A binder for this site on nicotinate-nucleotide adenylyltransferase from Tenacibaculum faces a mixed surface. An exposed β-strand offers backbone hydrogen bonds, while nearby hydrophobic side chains lie among acids and bases. The chemical problem is to cover the nonpolar patches without burying an unpaired charge or bringing like charges together.

The target, possibly a single domain of the enzyme: MKNLVIGFLFLGLTSLSFSQNGGNQNITLEAVTIKPLNLTYLKKVHTKETPEVALALENEAARYDITEDPIFDKEFEAYEVVFRAKTEGGSTGRITATYDSDGKILKSVERYKNILLPKKLINLLYKKYPGWRIHKDVYLVNYRDNKETRKVFRVQIRKDGKRKNLKLDYNGFVD

The starting 63-residue minibinder: VDDFFNFDDDDDDDSLSFSSSSFEEVEVTIKDGVVTYRKRVTVVNDGKKITYDFVQEVRPLPK

A model of the two together, with the target as the first chain:
Amino acid sequence: MKNLVIGFLFLGLTSLSFSQNGGNQNITLEAVTIKPLNLTYLKKVHTKETPEVALALENEAARYDITEDPIFDKEFEAYEVVFRAKTEGGSTGRITATYDSDGKILKSVERYKNILLPKKLINLLYKKYPGWRIHKDVYLVNYRDNKETRKVFRVQIRKDGKRKNLKLDYNGFVD
Amino acid sequence: VDDFFNFDDDDDDDSLSFSSSSFEEVEVTIKDGVVTYRKRVTVVNDGKKITYDFVQEVRPLPK
């Protein structure tokens, strides 16, 4: 188990309705478990090479249960949820997800900056562009229920005052 | 394309601000029908540890 702090029950206690000390150190305050209906979302967005900040936010999105949120009202058919993160290592991420009234993720757009590219892609970059250095990167994920999930890396490389903007997916360079 | 990296400008960029009350783990605020949650999270996956500041904003969508 990744975080051994699980099974905190929401009993209407003050500790559930307020900032709890453990969440900011080595303990995640978890209010929600992953619902079966969002396992498909996770299967589509997760890979073995998913950047760490993306993995964290995708898990947060899959765990979130709008039907247990105080904002929930049966009169609304959908909810927009924005998840943002900034890691101690300087990576940032954002997921904008649309949930239906059952708590199912209908669609999402994800954007991550300053991530560690998959090793395969780093090797392809340096093989094709020897002497160039990676300057910045963005990882993008587009998900829609019952559609193919799209995952793209955008990378800028630089050498001797020149720059190139490159697009890759998990399989390599794309046009 | 000129917008190759401009996703940051169209979407809110990494100017994510977390309350400098660094000892508060979870803050809940409600403003203009939006519920915002703020917390600091540490996750361990396969022995690798990641710590991040997290913000979640929830709003209903009109029909």

The binder has a long, acidic N-terminal loop and three strands, the third of which pairs with the target strand running through E80, V82, R84 and K86. All structures here are computed, and every effect on binding is a prediction from the modelled interface, not a measurement. Each mutant is made from, and compared with, the best design so far, called the template.

## Mutant 1: D10S

Next to the template, the D10S mutant is predicted to bind about equally well. Neither aspartate nor serine at this loop position makes a lasting contact with the target. The binder repositions, and its F4 leaves target R154, N165 and L166 at no apparent net cost. The template is unchanged.

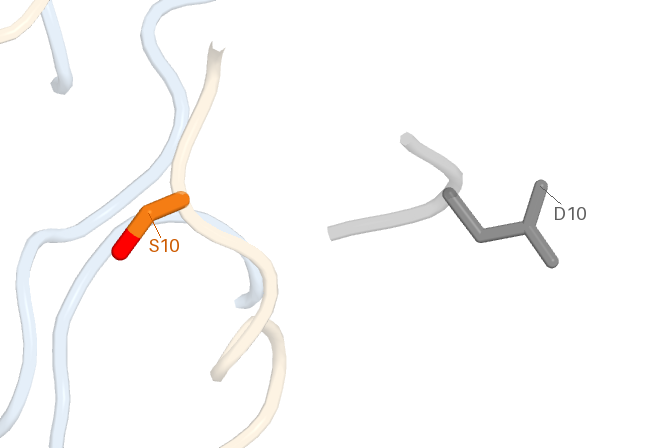
D10S, with the old binder laid onto the new pose and no target residue near enough to draw; close-ups show old side chains in gray, new ones in orange and target residues in blue. The close-ups each come from a single predicted structure, whose polar contacts are dashed; some don't hold up in repeat predictions, and the text doesn't count them.

## Mutant 2: N6T

N6T has essentially no effect on predicted binding. This loop position also stays clear of the target with either side chain. The pose changes, separating binder F4 from target R154 and L166, and binder F5 from target K136, which suggests that these loop contacts contribute little. The substitution is not kept.

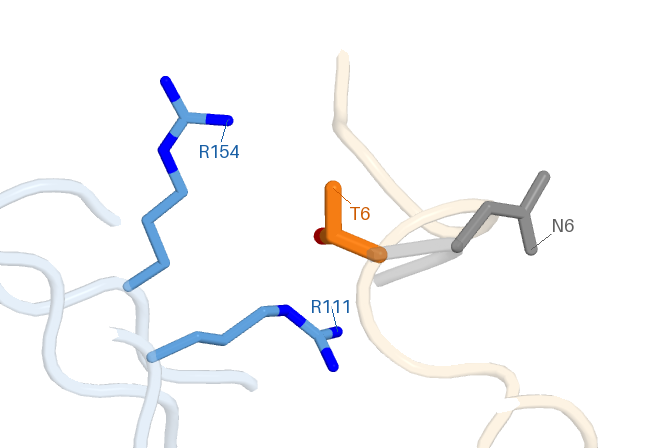
N6T with target R111 and R154.

## Mutant 3: F54D and R59V

The F54D/R59V mutant is predicted to be strongly affinity-lowering, and is discarded. In the template, binder F54 on the third strand rests against target L57, E60 and F83, while binder R59 makes a backbone hydrogen bond with target E80. The mutant cannot be placed reliably. An aspartate facing hydrophobic residues and a glutamate is a plausible cause, but the two substitutions cannot be separated.

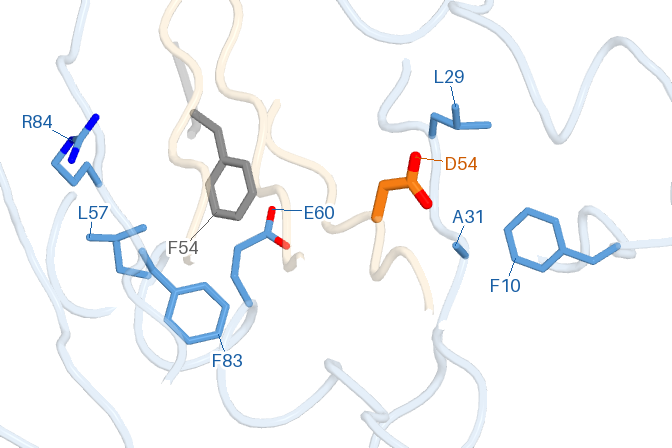
F54D, laid onto the template's pose, with target residues including L57, E60 and F83.

## Mutant 4: T51E

Compared with the template, T51E is expected to bind worse. Binder T51, on the third strand, lies against target E88 and shares a backbone hydrogen bond with it. Glutamate preserves both interactions but brings two negative charges together. The binder also moves, breaking the salt bridges from its D8 to target R111 and K113. Either change might contribute, and threonine stays.

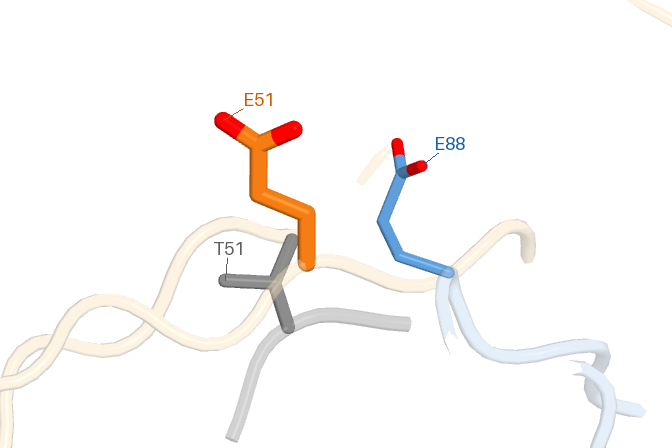
T51E with target E88.

## Mutant 5: D14I

D14I weakens predicted binding. The loop aspartate only grazes target K86, and isoleucine finds no stable partner. In the altered pose, binder D8 loses its salt bridges to target R111 and K113, and binder K63 leaves target E77. The cost may therefore be indirect, arising from how the loop settles. The mutant is set aside.

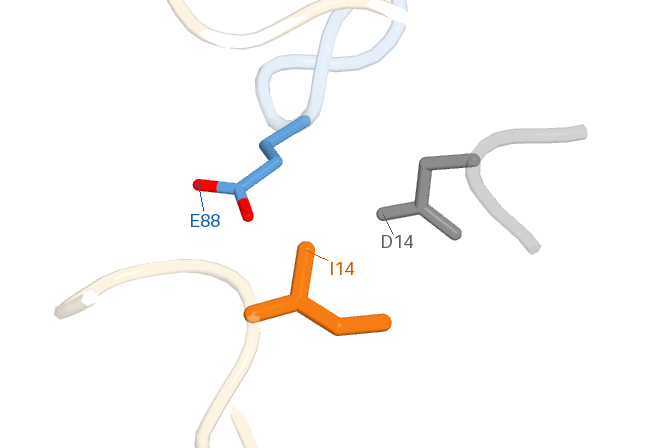
D14I, with the old binder laid onto the new pose, and target E88.

## Mutant 6: F7D and Y52V

The F7D/Y52V mutant is computed to be strongly affinity-lowering. In the template, binder F7 in the loop touches target R111, L140 and R154. Binder Y52, on the third strand, covers target A56, A85 and T87 and hydrogen-bonds to target E60. Removing both rings leaves no dependable pose. Valine can neither cover as much surface as tyrosine nor supply its hydroxyl, although its share of the loss is unknown. Neither substitution is kept.

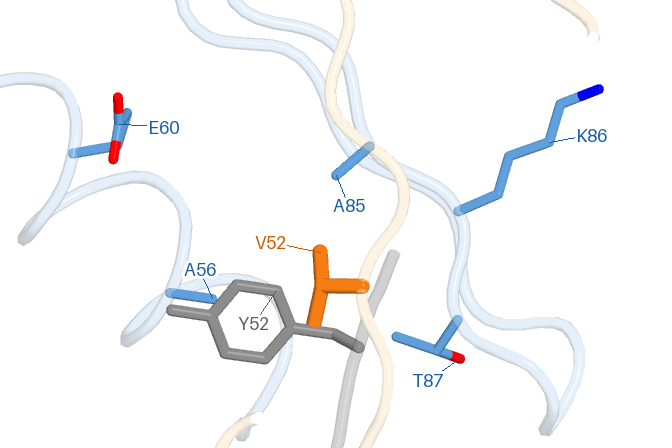
Y52V with target A56, E60, A85, K86 and T87.

## Mutant 7: F5K and S21E

Next to the template, the F5K/S21E mutant is predicted to bind better. Binder F5 lies against target K136, V138, Q156 and N165, whereas the lysine replacing it has no regular partner. Position 21, on the first strand, changes in the opposite way. Serine is unengaged, but glutamate makes a backbone hydrogen bond with target L29 and a salt bridge with target R63, despite the nearby negative charge of target E60.

The interface rearranges. Binder F4 lets go of the target, binder D14 meets target L39, and binder L16 contacts target N59 and pairs its backbone with target I34. Releasing the loop and anchoring the first strand could both help, so neither substitution earns sole credit. This mutant becomes the template.

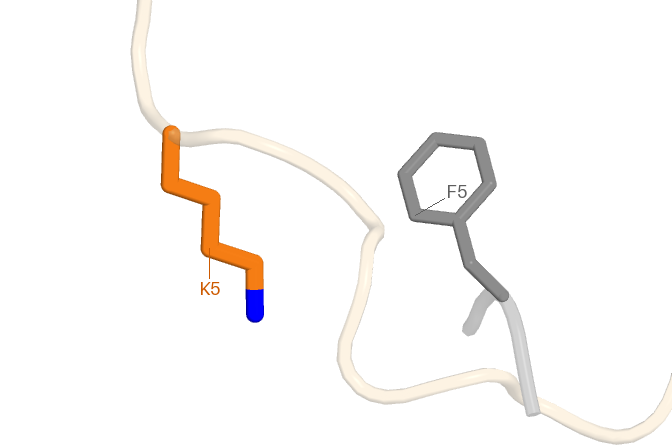
F5K, with the old binder laid onto the new pose and no target residue near enough to draw.

## Mutant 8: F54M

F54M weakens binding in the model. Methionine still reaches target L57 and E60 but loses the contact that phenylalanine makes with target F83. The binder shifts, and its D14 and L16 give up their new interactions. Hydrophobicity alone seems insufficient here, perhaps because a flexible chain fills the space less well than a flat ring. Phenylalanine is retained.

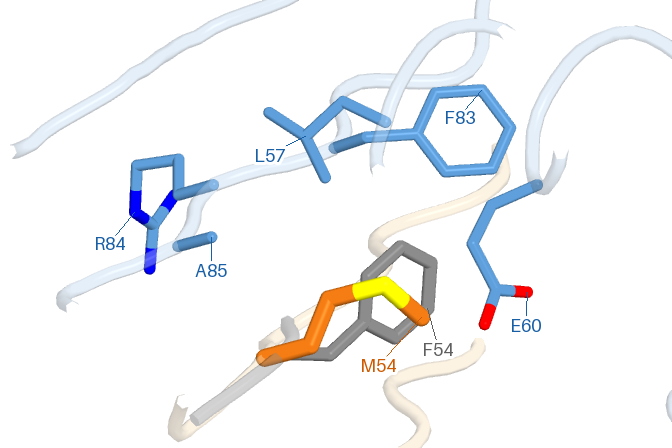
F54M with target residues including L57, E60 and F83.

## Mutant 9: F23L

The F23L mutant is predicted to be strongly affinity-lowering. Binder F23, on the first strand, nestles against target F10, I27 and L29 and makes a backbone hydrogen bond with I27. Leucine keeps none of this. Binder D14 and L16 also lose contacts, while F4 and F7 return to the target around R154, R111 and L140. The larger ring probably helps hold the first strand in place. The template stands.

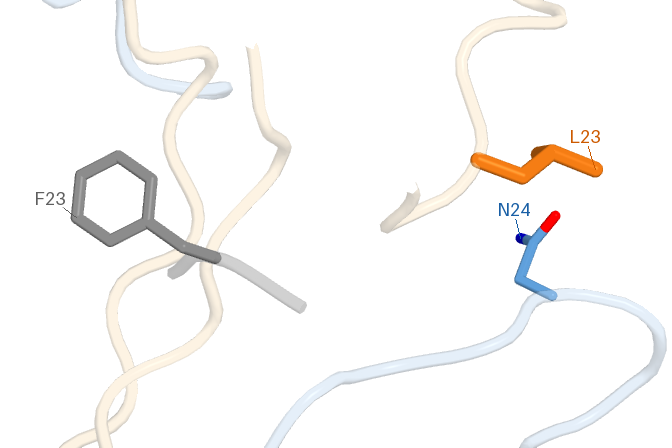
F23L, with the old binder laid onto the new pose, and target N24.

## Mutant 10: E21K

Relative to the template, E21K is expected to bind far worse. The charge reversal removes both the salt bridge to target R63 and the backbone bond to target L29. Lysine might in principle pair with target E60, but it settles on no partner, and binder L16 loses target I34 and N59 as the pose changes. Since neither serine nor lysine engages here, pairing with R63 probably helps secure this strand. Glutamate stays.

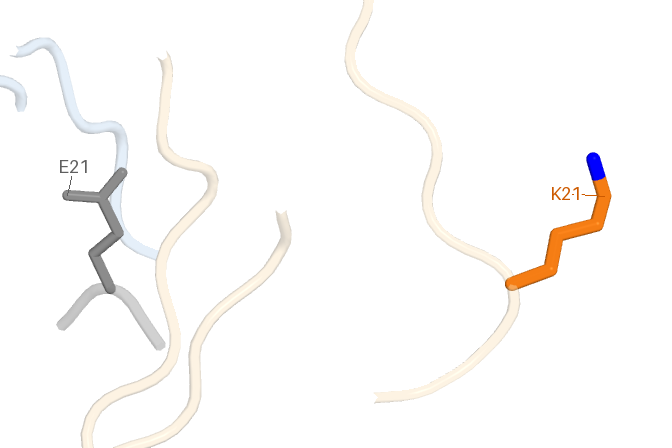
E21K, with the old binder laid onto the new pose and no target residue near enough to draw.

## Mutant 11: T51D and Q56M

Together, T51D and Q56M have little effect on predicted binding. Aspartate keeps the backbone bond to target E88 but loses threonine's close packing and puts acid beside acid. Further along the third strand, methionine touches the same target residues as glutamine: Y64, V81 and F83. Binder F23 loses contact with target L29.

Methionine may offset a charge penalty, or the shorter aspartate may be better tolerated than the glutamate of mutant 4. The pair cannot distinguish these explanations and is not carried forward.

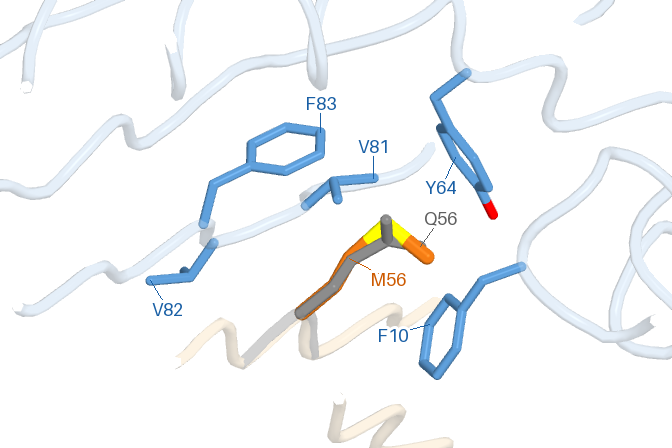
Q56M with target residues including Y64, V81 and F83.

## Mutant 12: F54W

The F54W mutant is computed to be strongly affinity-lowering. With tryptophan replacing the phenylalanine against target L57, E60 and F83, no credible pose emerges. Its double ring may be too bulky. Taken with the methionine and aspartate mutants, this suggests a site that selects for size and shape as well as nonpolar character. The template is unchanged.

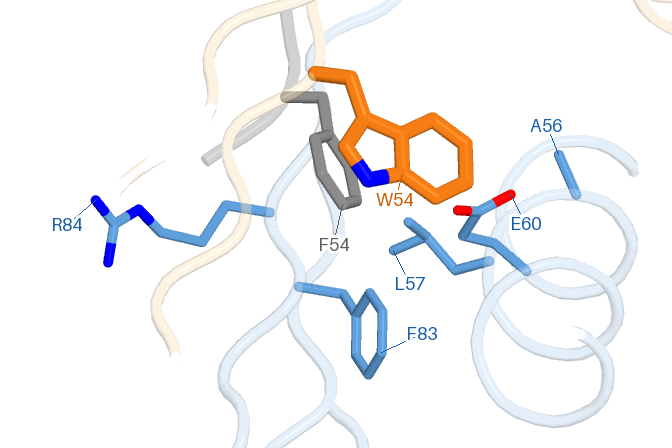
F54W with target residues including L57, E60 and F83.

## Mutant 13: V35K

Next to the template, V35K is predicted to bind better. Valine, on the second strand, touches only target I71. Lysine preserves that contact and extends to target D69, forming a salt bridge. Its hydrocarbon stem and charged tip appear well matched to a hydrophobic residue beside an acid.

Binder S22 also gains a hydrogen bond to target T28, while binder Y37 loses its bond to target D69 and binder F23 leaves target F10 and L29. This mutant becomes the template.

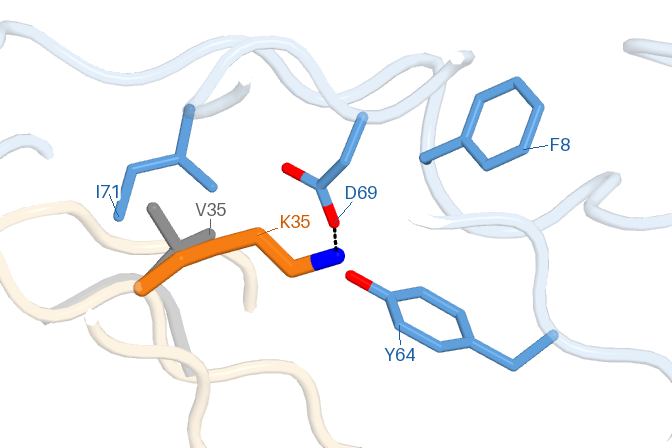
V35K with target F8, Y64, D69 and I71.

## Mutant 14: V43Y

V43Y weakens predicted binding. Neither side chain at this second-strand position holds a contact with the target, so local contacts do not explain the result. In the displaced pose, binder L16 and F18 lose their backbone bonds to target I34 and V32. Binder K39 approaches the similarly charged target R63, although binder E57 gains a salt bridge to target R84. Valine is retained.

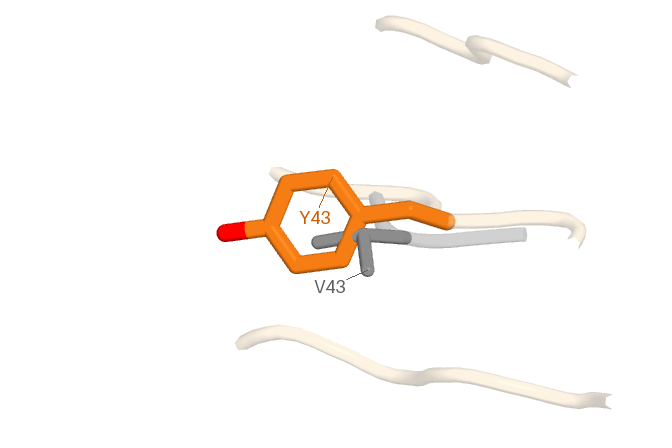
V43Y, with no target residue near enough to draw.

## Mutant 15: E24Y and K39G

The E24Y/K39G mutant is predicted to be strongly affinity-lowering. In the template, binder E24 on the first strand only brushes target G23 through N26, while binder K39 on the second forms a salt bridge with target E60. The mutant has no reliable pose. Glycine removes that charge pair and may destabilize the strand, but tyrosine could also contribute. Both are discarded.

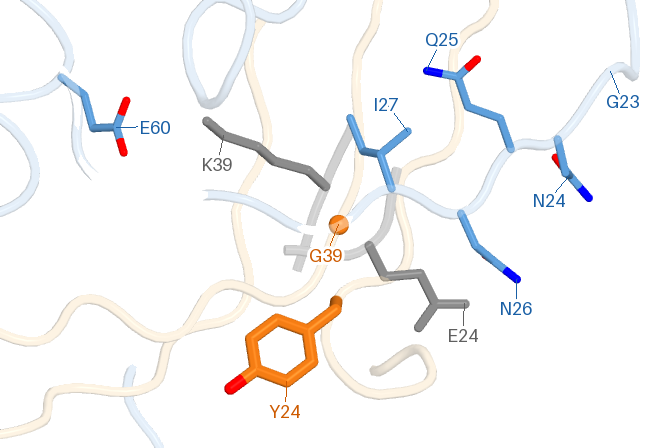
E24Y and K39G with target G23 through I27 and E60.

## Mutant 16: D9L and Y52F

Compared with the template, D9L/Y52F is expected to bind far worse, and it cannot be positioned with confidence. Binder D9 has no persistent target partner. Phenylalanine at 52 retains a ring but lacks the hydroxyl that bonds to target E60. Both mutants lacking this hydroxyl fare badly, which suggests that it matters, though each carries a second substitution. The template stands.

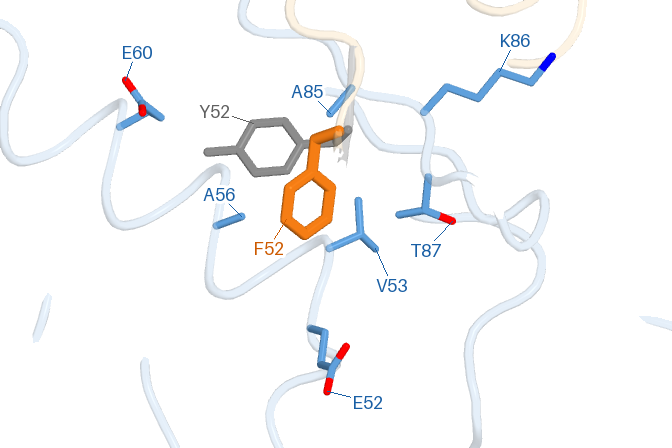
Y52F with target residues including A56, E60, A85 and T87.

## The resulting design

The best design is mutant 13, carrying F5K, S21E and V35K. Its modelled interface is confident, and it is predicted to bind far better than the starting binder.

Its sequence: VDDFKNFDDDDDDDSLSFSSESFEEVEVTIKDGVKTYRKRVTVVNDGKKITYDFVQEVRPLPK

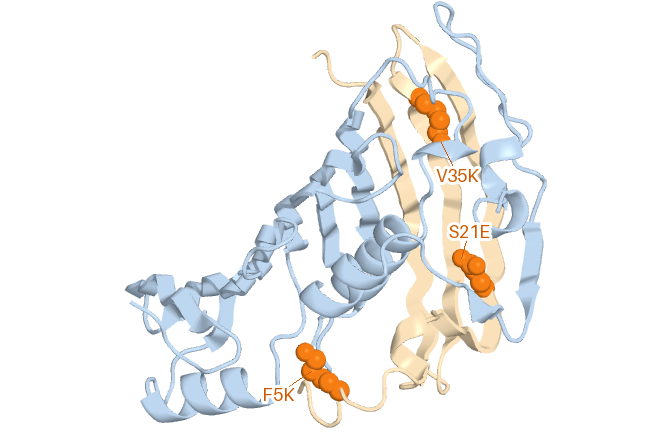
The final complex, with the target in pale blue, the binder in pale orange and side chains that differ from the start as orange spheres.

## What this target wants

The predictions favor a binder that pairs backbones with two target segments: its third strand along target E80 to E88, and its first along target I27 to I34. Phenylalanine is preferred at binder position 54, against target L57 and F83, and at 23, against target I27. Tyrosine appears suited to 52, where it covers small residues and bonds to target E60.

Around these rings, the models favor complementary charges: glutamate at binder position 21 for target R63, lysine at 35 for target D69 and, less certainly, lysine at 39 for target E60. The N-terminal loop's early contacts appear dispensable.

The predictions argue against resizing the rings at 23 and 54, reversing the charge at 21, or placing glutamate at 51 beside target E88. They also advise caution with new hydrophobic side chains at 14 and 43, since even positions with little direct contact can alter how the binder sits.